# Fitting a helical minibinder to a DUF2877 protein

The surface covered by this minibinder, on a DUF2877 domain-containing protein from Bacillales, had three parts: a largely nonpolar helix face, a glycine-rich loop with exposed backbone groups, and a patch of short strands and loops. The 76-residue binder laid two helices across them. All structures and binding outcomes here were predicted by computer, and none came from an experiment.

Target sequence: MIQAKSGDVGFIQAIEISKFNGIIHSIFDKTVNIQCLETGDLYSLACNKLDNGPNSIVIEINSFKEIDIEVNDRIFVENKVLSIKNKLAITIEYAEKWECSLPNYPVNDERLIVNLAIMKGHIEKHGKCGGMKKNLQAKSPFEVEMAKMLEERSHSLCCSLVNNRVNDALQHAISLIGLGPGLTPSGDDFLTGLLTTFNMPDCPCQSYKGFCEQVVMSAKLLTNDISFMTLRKASLGKVRESIVCLINSAVNGREKELISALDNVLKIGSSSGTDIALGLVSGLETNIKMKNMLY

Starting binder: SKAVEKLKQLKEEVLEQLKLHMEENVRDWEEDLGKDLAAVPVAHHRQNQKRDREVLIEYFDLRIKRLKERIARGEV

Modelled complex:
């Protein structure tokens, strides 16, 4: 019997009332994705060193490599225990509940403006290349041309948003969906960061929630299930704990706290964390510019 | 023209590099995780490659079309 350390309140509640049936969707070293048979939504089990996230439970193991579970193994819940066939049992009895809560967009955004400049400088210096961030020493024609496309499309998207050209913005956002190699495409990761900022309470860009919904509707057929579910959650303001901490530090924190939170995001995957962080920067810049235009 | 052929050659080189990148990742995952565990990451990677390939073809075809139009207008 393995103990869950913490988990998303919605997932824990579903387990508590025994209203969860699933199958193993995908298995990675540090995470396992579960497809809910009732809704088709993805949930996850995460190793004990990972942060909290939407639809996720953090359990007290170090790796899934040595666990004898397989894709399509059945998952069921009984008496606050989540069981994977007869191979793994997880109790949530003492799990700490976690709920994603984005900070309010600040009434006075002077600190955010200063912190955003710090974030941009730190990403330039320490961000991971290969995705949205250009590798100035790239020699591969593939890497060069992919970076050109990502830059052109993200720039056009951000310009359209700042100019309130929502239909043009939607087309540019669609052109980023699924773009880039890897398990989470760089275009999707950028959009994850961007869409999250439009869901901050009281943000200047609240009128763009309809745009977020339209981007997600288009994404279902243009990217993989894992990336789609991440985009869908971000479009509702639901992101992993490290991203929430970064946004909070950008709004409320001093430089040392901000850099620490940013480093934790930049560690995600190869370039995924950098791509998400660049999306966050672009979204926060859009909010700042939109606020100025309202005056 | 020579400029059009050069751009077509770049398109083919980029698409070949995308294919080689995918083949290398598939081999690495199958060796590390075994074929049963690798099946879902490989399927996700192939789906991403399909999207990347389609986008790159469209991107280059548009660039080639625009270049041909400039040549036709004498803006070579």

The target's helix face included Pro141, Phe142 and Met149, its glycine-rich loop ran from Ile177 to Pro185, and its strand patch included Ile27 and Phe28. Each variant was built on the running best, initially the starting binder, and compared with it.

## 1. V14D/F60K

Val14, on the binder's first helix, rested against target Pro141, Phe142 and Glu145, while Phe60, on the second, also touched Glu145. Predicted affinity was far lower with these replacements, and no reliable pose emerged. Putting charges at two nonpolar contacts was the likely problem, though their effects could not be separated.

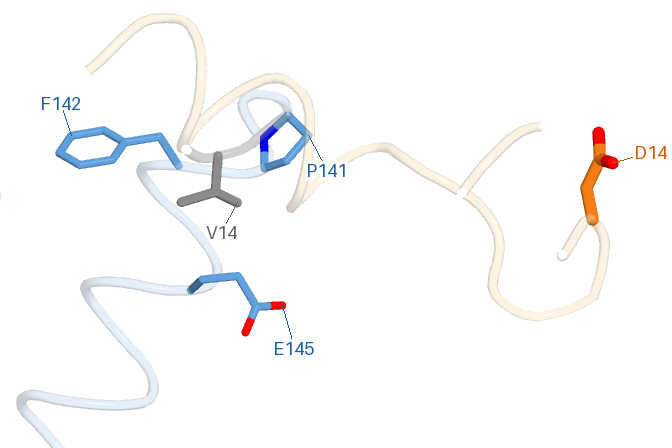
V14D overlaid on the earlier pose, with the old side chain gray, the new one orange, and target Pro141, Phe142 and Glu145 blue. These views use one predicted model apiece and draw its polar contacts as dashes; some don't hold up in repeat predictions, and the text doesn't count them.

## 2. V14D

This variant replaced only the valine beside target Pro141, Phe142 and Glu145. It was predicted to be strongly deleterious, again without a dependable pose. Aspartate probably paid for shedding water in a nonpolar site and for approaching the negative Glu145.

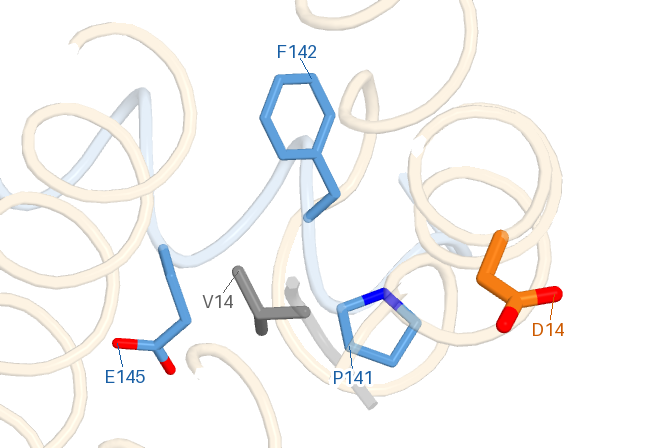
V14D overlaid on the earlier pose beside target Pro141, Phe142 and Glu145.

## 3. L10F/V14F/N48Q/V55W

Binder Leu10 and Val14 both touched target Pro141. Asn48 hydrogen-bonded to target Asn224 and the Gly182 backbone, and Val55 met target Met149 and Leu179. Predicted binding was greatly reduced, and the binder could not be placed with confidence. Every side chain had grown, which suggested crowding without identifying a culprit.

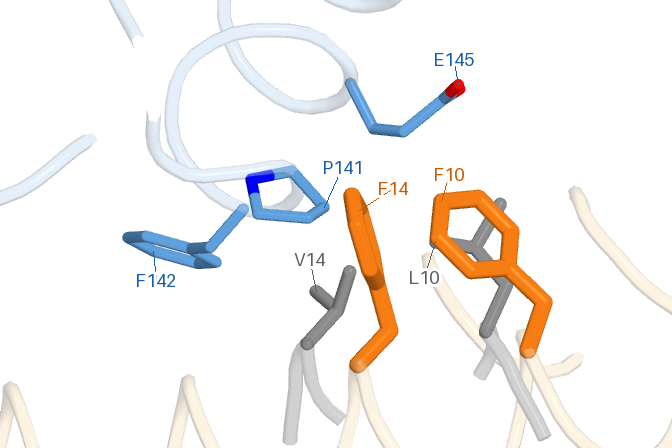
V14F and L10F with target Pro141, Phe142 and Glu145.

## 4. Y59Q

Binder Tyr59 leaned on target Met149. Its replacement was predicted to be neutral and was not kept. Glutamine reached the same methionine, so the aromatic ring appeared dispensable.

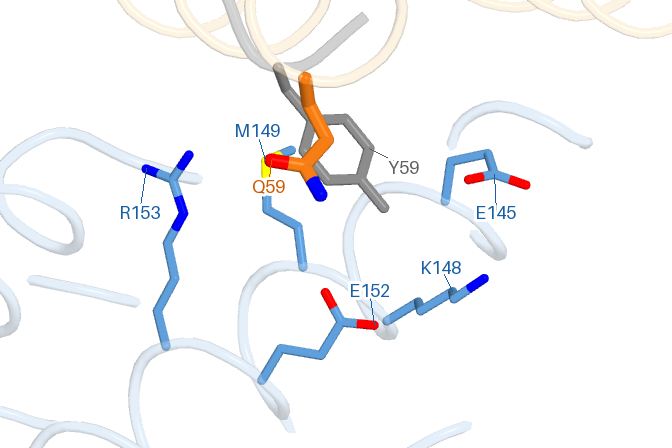
Y59Q near target Lys148, Met149 and Glu152.

## 5. V14M

Methionine took the place of binder Val14 against target Pro141, Phe142 and Glu145. The variant underperformed badly in silico and gave no trustworthy pose. Since methionine is nonpolar too, the site seemed to select for valine's compact shape as well as its chemistry.

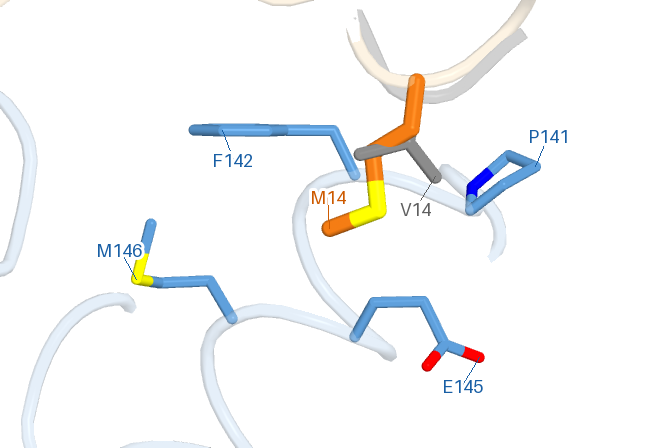
V14M overlaid on the earlier pose with target Pro141, Phe142, Glu145 and Met146.

## 6. L37I

Near the start of the binder's second helix, Leu37 contacted target Ile27. Predicted binding was essentially unchanged, so leucine stayed. Isoleucine made the same contact, as might be expected of an equally oily isomer.

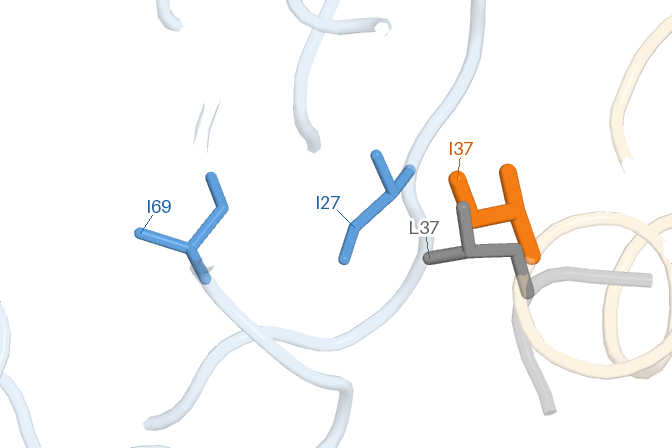
L37I beside target Ile27 and Ile69.

## 7. L37R

The same leucine, lying against target Ile27, became arginine. Predicted affinity was much higher, and this variant became the running best.

Arg37 preserved the Ile27 contact and hydrogen-bonded to the backbone of target Phe64, Ile67 and Ile69. Its hydrocarbon stem probably did leucine's job, while its charged tip donated bonds to carbonyl oxygens, which neither leucine nor isoleucine can do with its side chain. Elsewhere, binder Trp29 shifted from target Leu183 to Phe28.

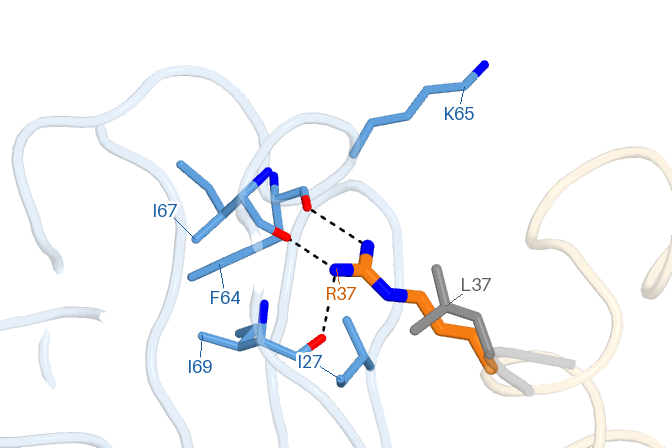
L37R with target Ile27, Phe64, Ile67 and Ile69.

## 8. V14M/L33W/N48W/Y59K

Binder Val14 and Tyr59 sat on the target's helix face, Leu33 touched target Phe28, and Asn48 engaged target Gly182 and Pro185. The combination was predicted to impair binding severely, leaving no credible pose. V14M had been very damaging alone and may have been enough here, so little could be learned about the others.

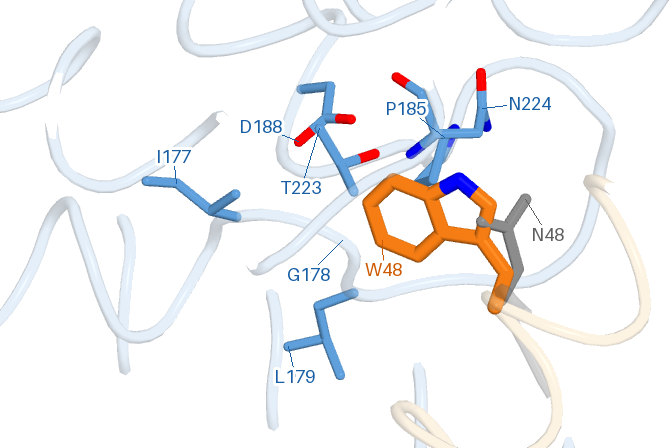
N48W overlaid on the earlier pose near target Gly178, Pro185 and Asn224.

## 9. Q47L

Binder Gln47 hydrogen-bonded to the backbone of target Thr223 and touched Asn224. Leucine performed about equally in silico and was not carried forward. It lay against both residues, perhaps making up for the missing bond through close packing.

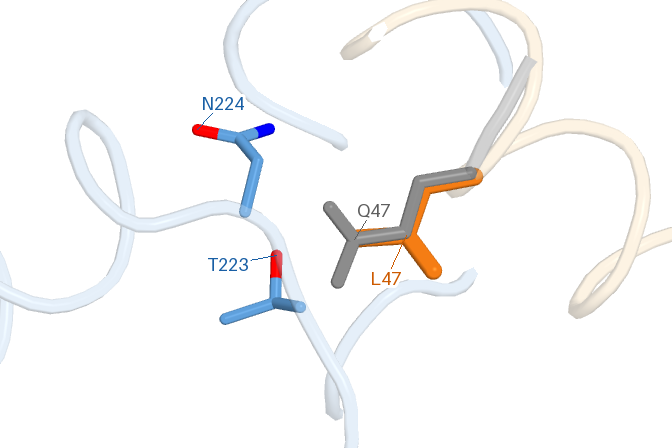
Q47L beside target Thr223 and Asn224.

## 10. L18K/L33F/P41A/D52P

Binder Leu18 touched target Phe142, while Leu33 and Pro41 met target Phe28. Asp52 contacted target Met146 and bonded to the Gly180 backbone. Predicted affinity was far lower, with no convincing pose. A proline in mid-helix and a charge beside Phe142 were plausible causes, but neither was tested alone.

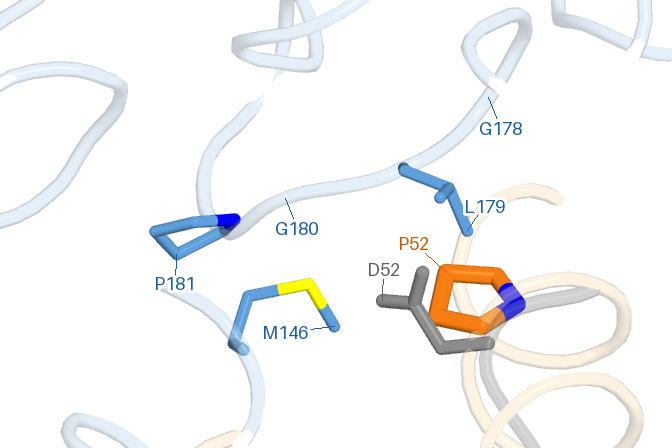
D52P with target Met146, Gly178 and Gly180.

## 11. V40E/L56I

Binder Val40 lay on target His25 and Ser26, and Leu56 nestled among target Phe142, Met146 and Met149. This pair underperformed the running best in silico.

Glu40 gained a hydrogen bond to His25 but approached the target's negative Asp225, and Ile56 lost both methionine contacts. Charge repulsion, looser packing or both could have been responsible.

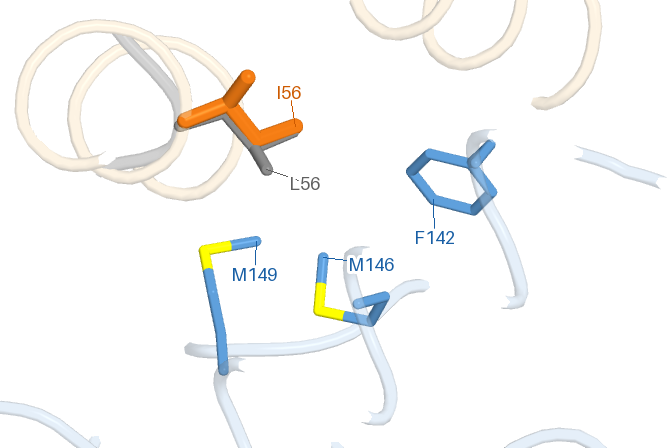
L56I with target Phe142, Met146 and Met149.

## 12. D52T/V55L

Binder Asp52 touched target Met146 and bonded to the Gly180 backbone, while Val55 met target Met149 and Leu179. Together, the replacements were predicted to be beneficial, and both joined Arg37 in the running best.

Thr52 bonded to the backbone of target Gly178 as well as Gly180, and Leu55 retained only the Leu179 contact. Binder Asn48 added a bond to the target's Leu183 backbone. A neutral hydroxyl may have suited this loop better than a charged carboxylate, although neither replacement was isolated.

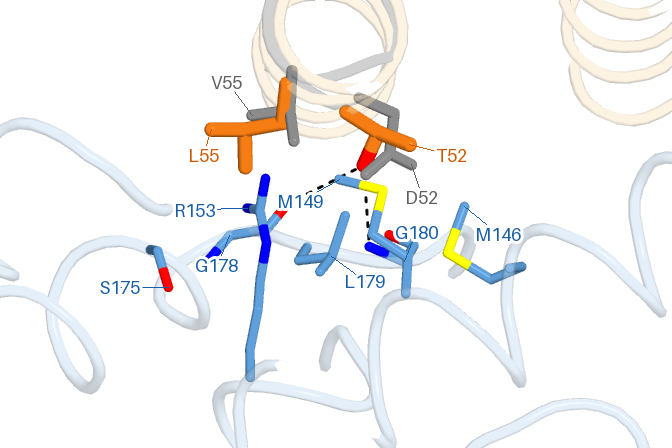
D52T and V55L near target Met146, Gly178, Leu179 and Gly180.

## 13. P41M/N48W

Binder Pro41 rested on target Phe28, and Asn48 bonded to target Asn224 and the backbone of Gly182 and Leu183. Predicted binding was reduced.

Met41 added a contact with Leu183. Trp48 gave up asparagine's partners, instead touching target Phe142 and Pro181 and bonding to the Gly178 and Gly180 backbone. Binder Thr52 lost its Gly178 bond, and Trp29 and Leu33 left target Phe28. The bulky ring may have disrupted the loop's bonding network, but Met41 could also have contributed.

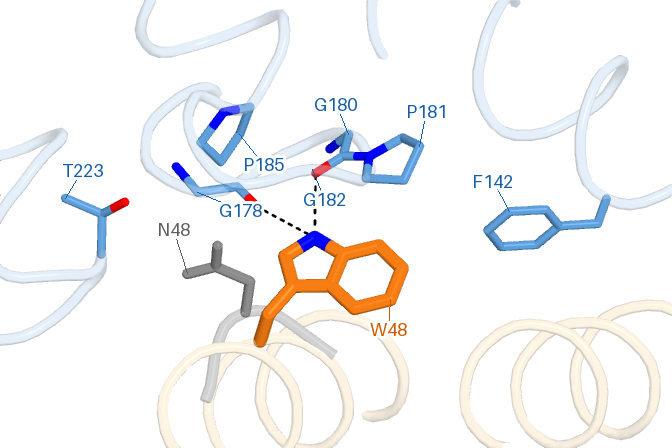
N48W with target Phe142, Gly178, Gly180 and Pro181.

## 14. H21I/H44I/H45L/L55G

Binder His21, His45 and Leu55 touched target Pro181, Gly182 and Leu179, respectively. His44 lay against target Leu183, Asn224 and Ile226 and bonded to Asp225. The set was predicted to improve binding, and all four replacements were carried forward.

Ile21 reached target Phe142. Ile44 and Leu45 kept the histidines' packing partners, without the Asp225 bond, while Gly55 only grazed the surface. Binder Asn25 gained a bond to the target's Pro181 backbone. Nonpolar side chains plausibly suited these largely oily surroundings better than histidines, but no single replacement could be credited.

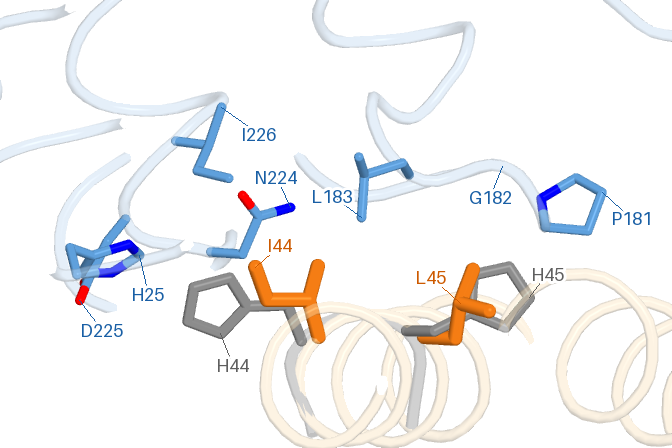
H44I and H45L near target Gly182, Leu183, Asp225 and Ile226.

## 15. Q17F

Binder Gln17 touched target Pro141 and Phe142, bonding to Ser140 and the Phe142 backbone. Predicted affinity was about the same with phenylalanine, and glutamine was retained. The new ring rested on Phe142, possibly offsetting the lost hydrogen bonds.

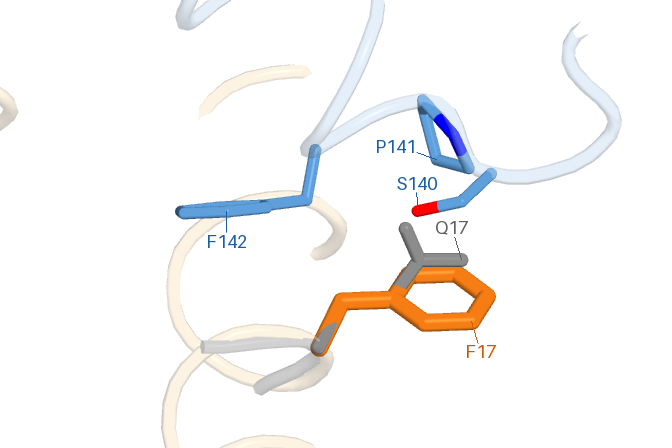
Q17F beside target Ser140, Pro141 and Phe142.

## 16. L10H/W29R/N48Y/R51I

Binder Leu10 now touched target Glu145, and Trp29 spanned target Phe28 and Leu183. Asn48 bonded to target Gly182, Leu183 and Asn224, and Arg51 to the backbone of target Ile174 and Ile177. These replacements were predicted to be deleterious.

His10 bonded to Glu145 and Tyr48 to target Thr223 and Asn224, but the earlier backbone bonds from positions 48 and 51 vanished, and Arg29 missed Phe28. Those losses probably outweighed the gains.

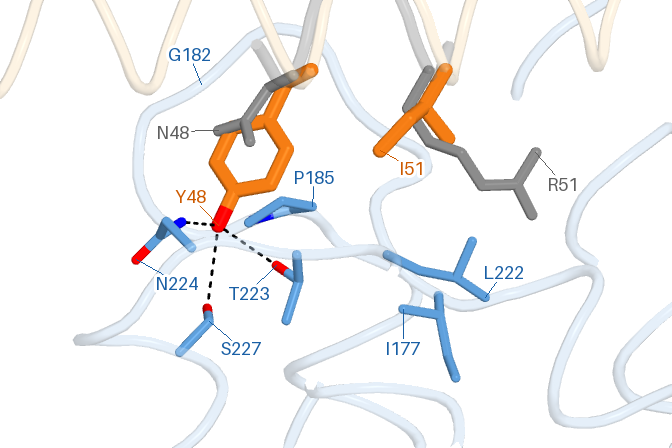
N48Y and R51I with target Ile177, Gly182, Thr223 and Asn224.

## 17. E13Q/R51M

Binder Glu13 touched target Pro141, while Arg51 bonded to the backbone of target Ile174 and Ile177. Predicted binding was virtually unchanged, and the running best stood.

Gln13 kept its contact, and Met51 settled against target Gly178 and Leu222. Arginine's bonds thus seemed replaceable by packing, hinting that their loss alone did not explain the previous result.

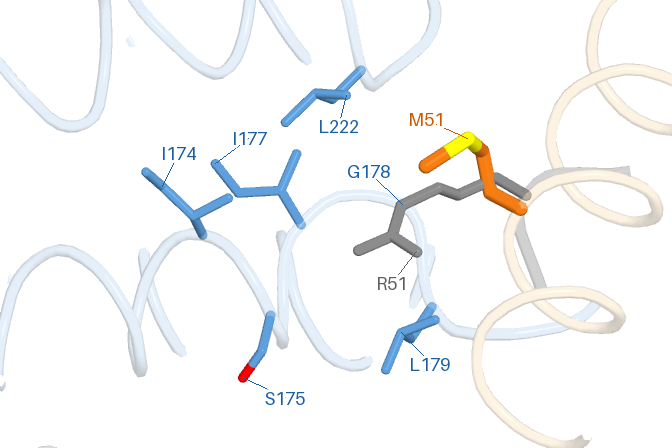
R51M with target Ile174, Ile177, Gly178 and Leu222.

## What this target wants from a binder

The best design overall was variant 14, carrying H21I/L37R/H44I/H45L/D52T/V55G relative to the start. Its predicted binding was greatly improved, and its interface was modelled with confidence.

Final binder: SKAVEKLKQLKEEVLEQLKLIMEENVRDWEEDLGKDRAAVPVAILRQNQKRTREGLIEYFDLRIKRLKERIARGEV

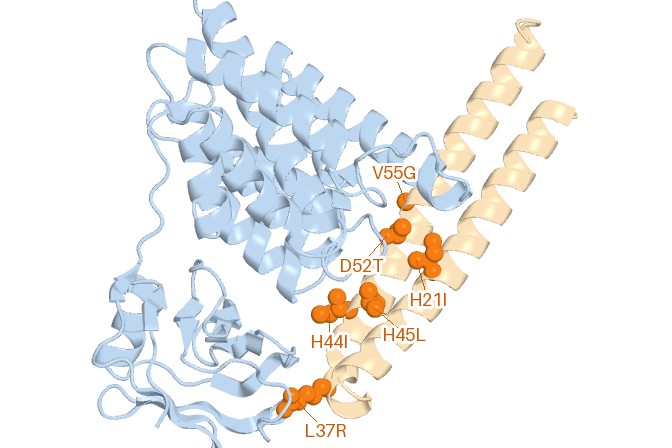
The final complex, with the target pale blue, the binder pale orange, and side chains that differ from the start as orange spheres.

The clearest preference in the predictions was for arginine at binder position 37, where it covered target Ile27 and reached nearby backbone. On the target's helix face, they favored compact valine at position 14, accompanied by nonpolar Leu18, Ile21 and Leu56. Along the glycine-rich loop, they favored small, neutral hydrogen-bonding residues, binder Asn48 and Thr52, with nonpolar side chains at 44 and 45. Apart from positions 14 and 37, these preferences rested on combined replacements.

The predictions tolerated alternatives at binder positions 13, 17, 47, 51 and 59 that stayed in contact with the target. They argued against aspartate or extra bulk at 14 and, less certainly, against larger residues at 48, proline at 52, isoleucine at 56 and a negative charge at 40.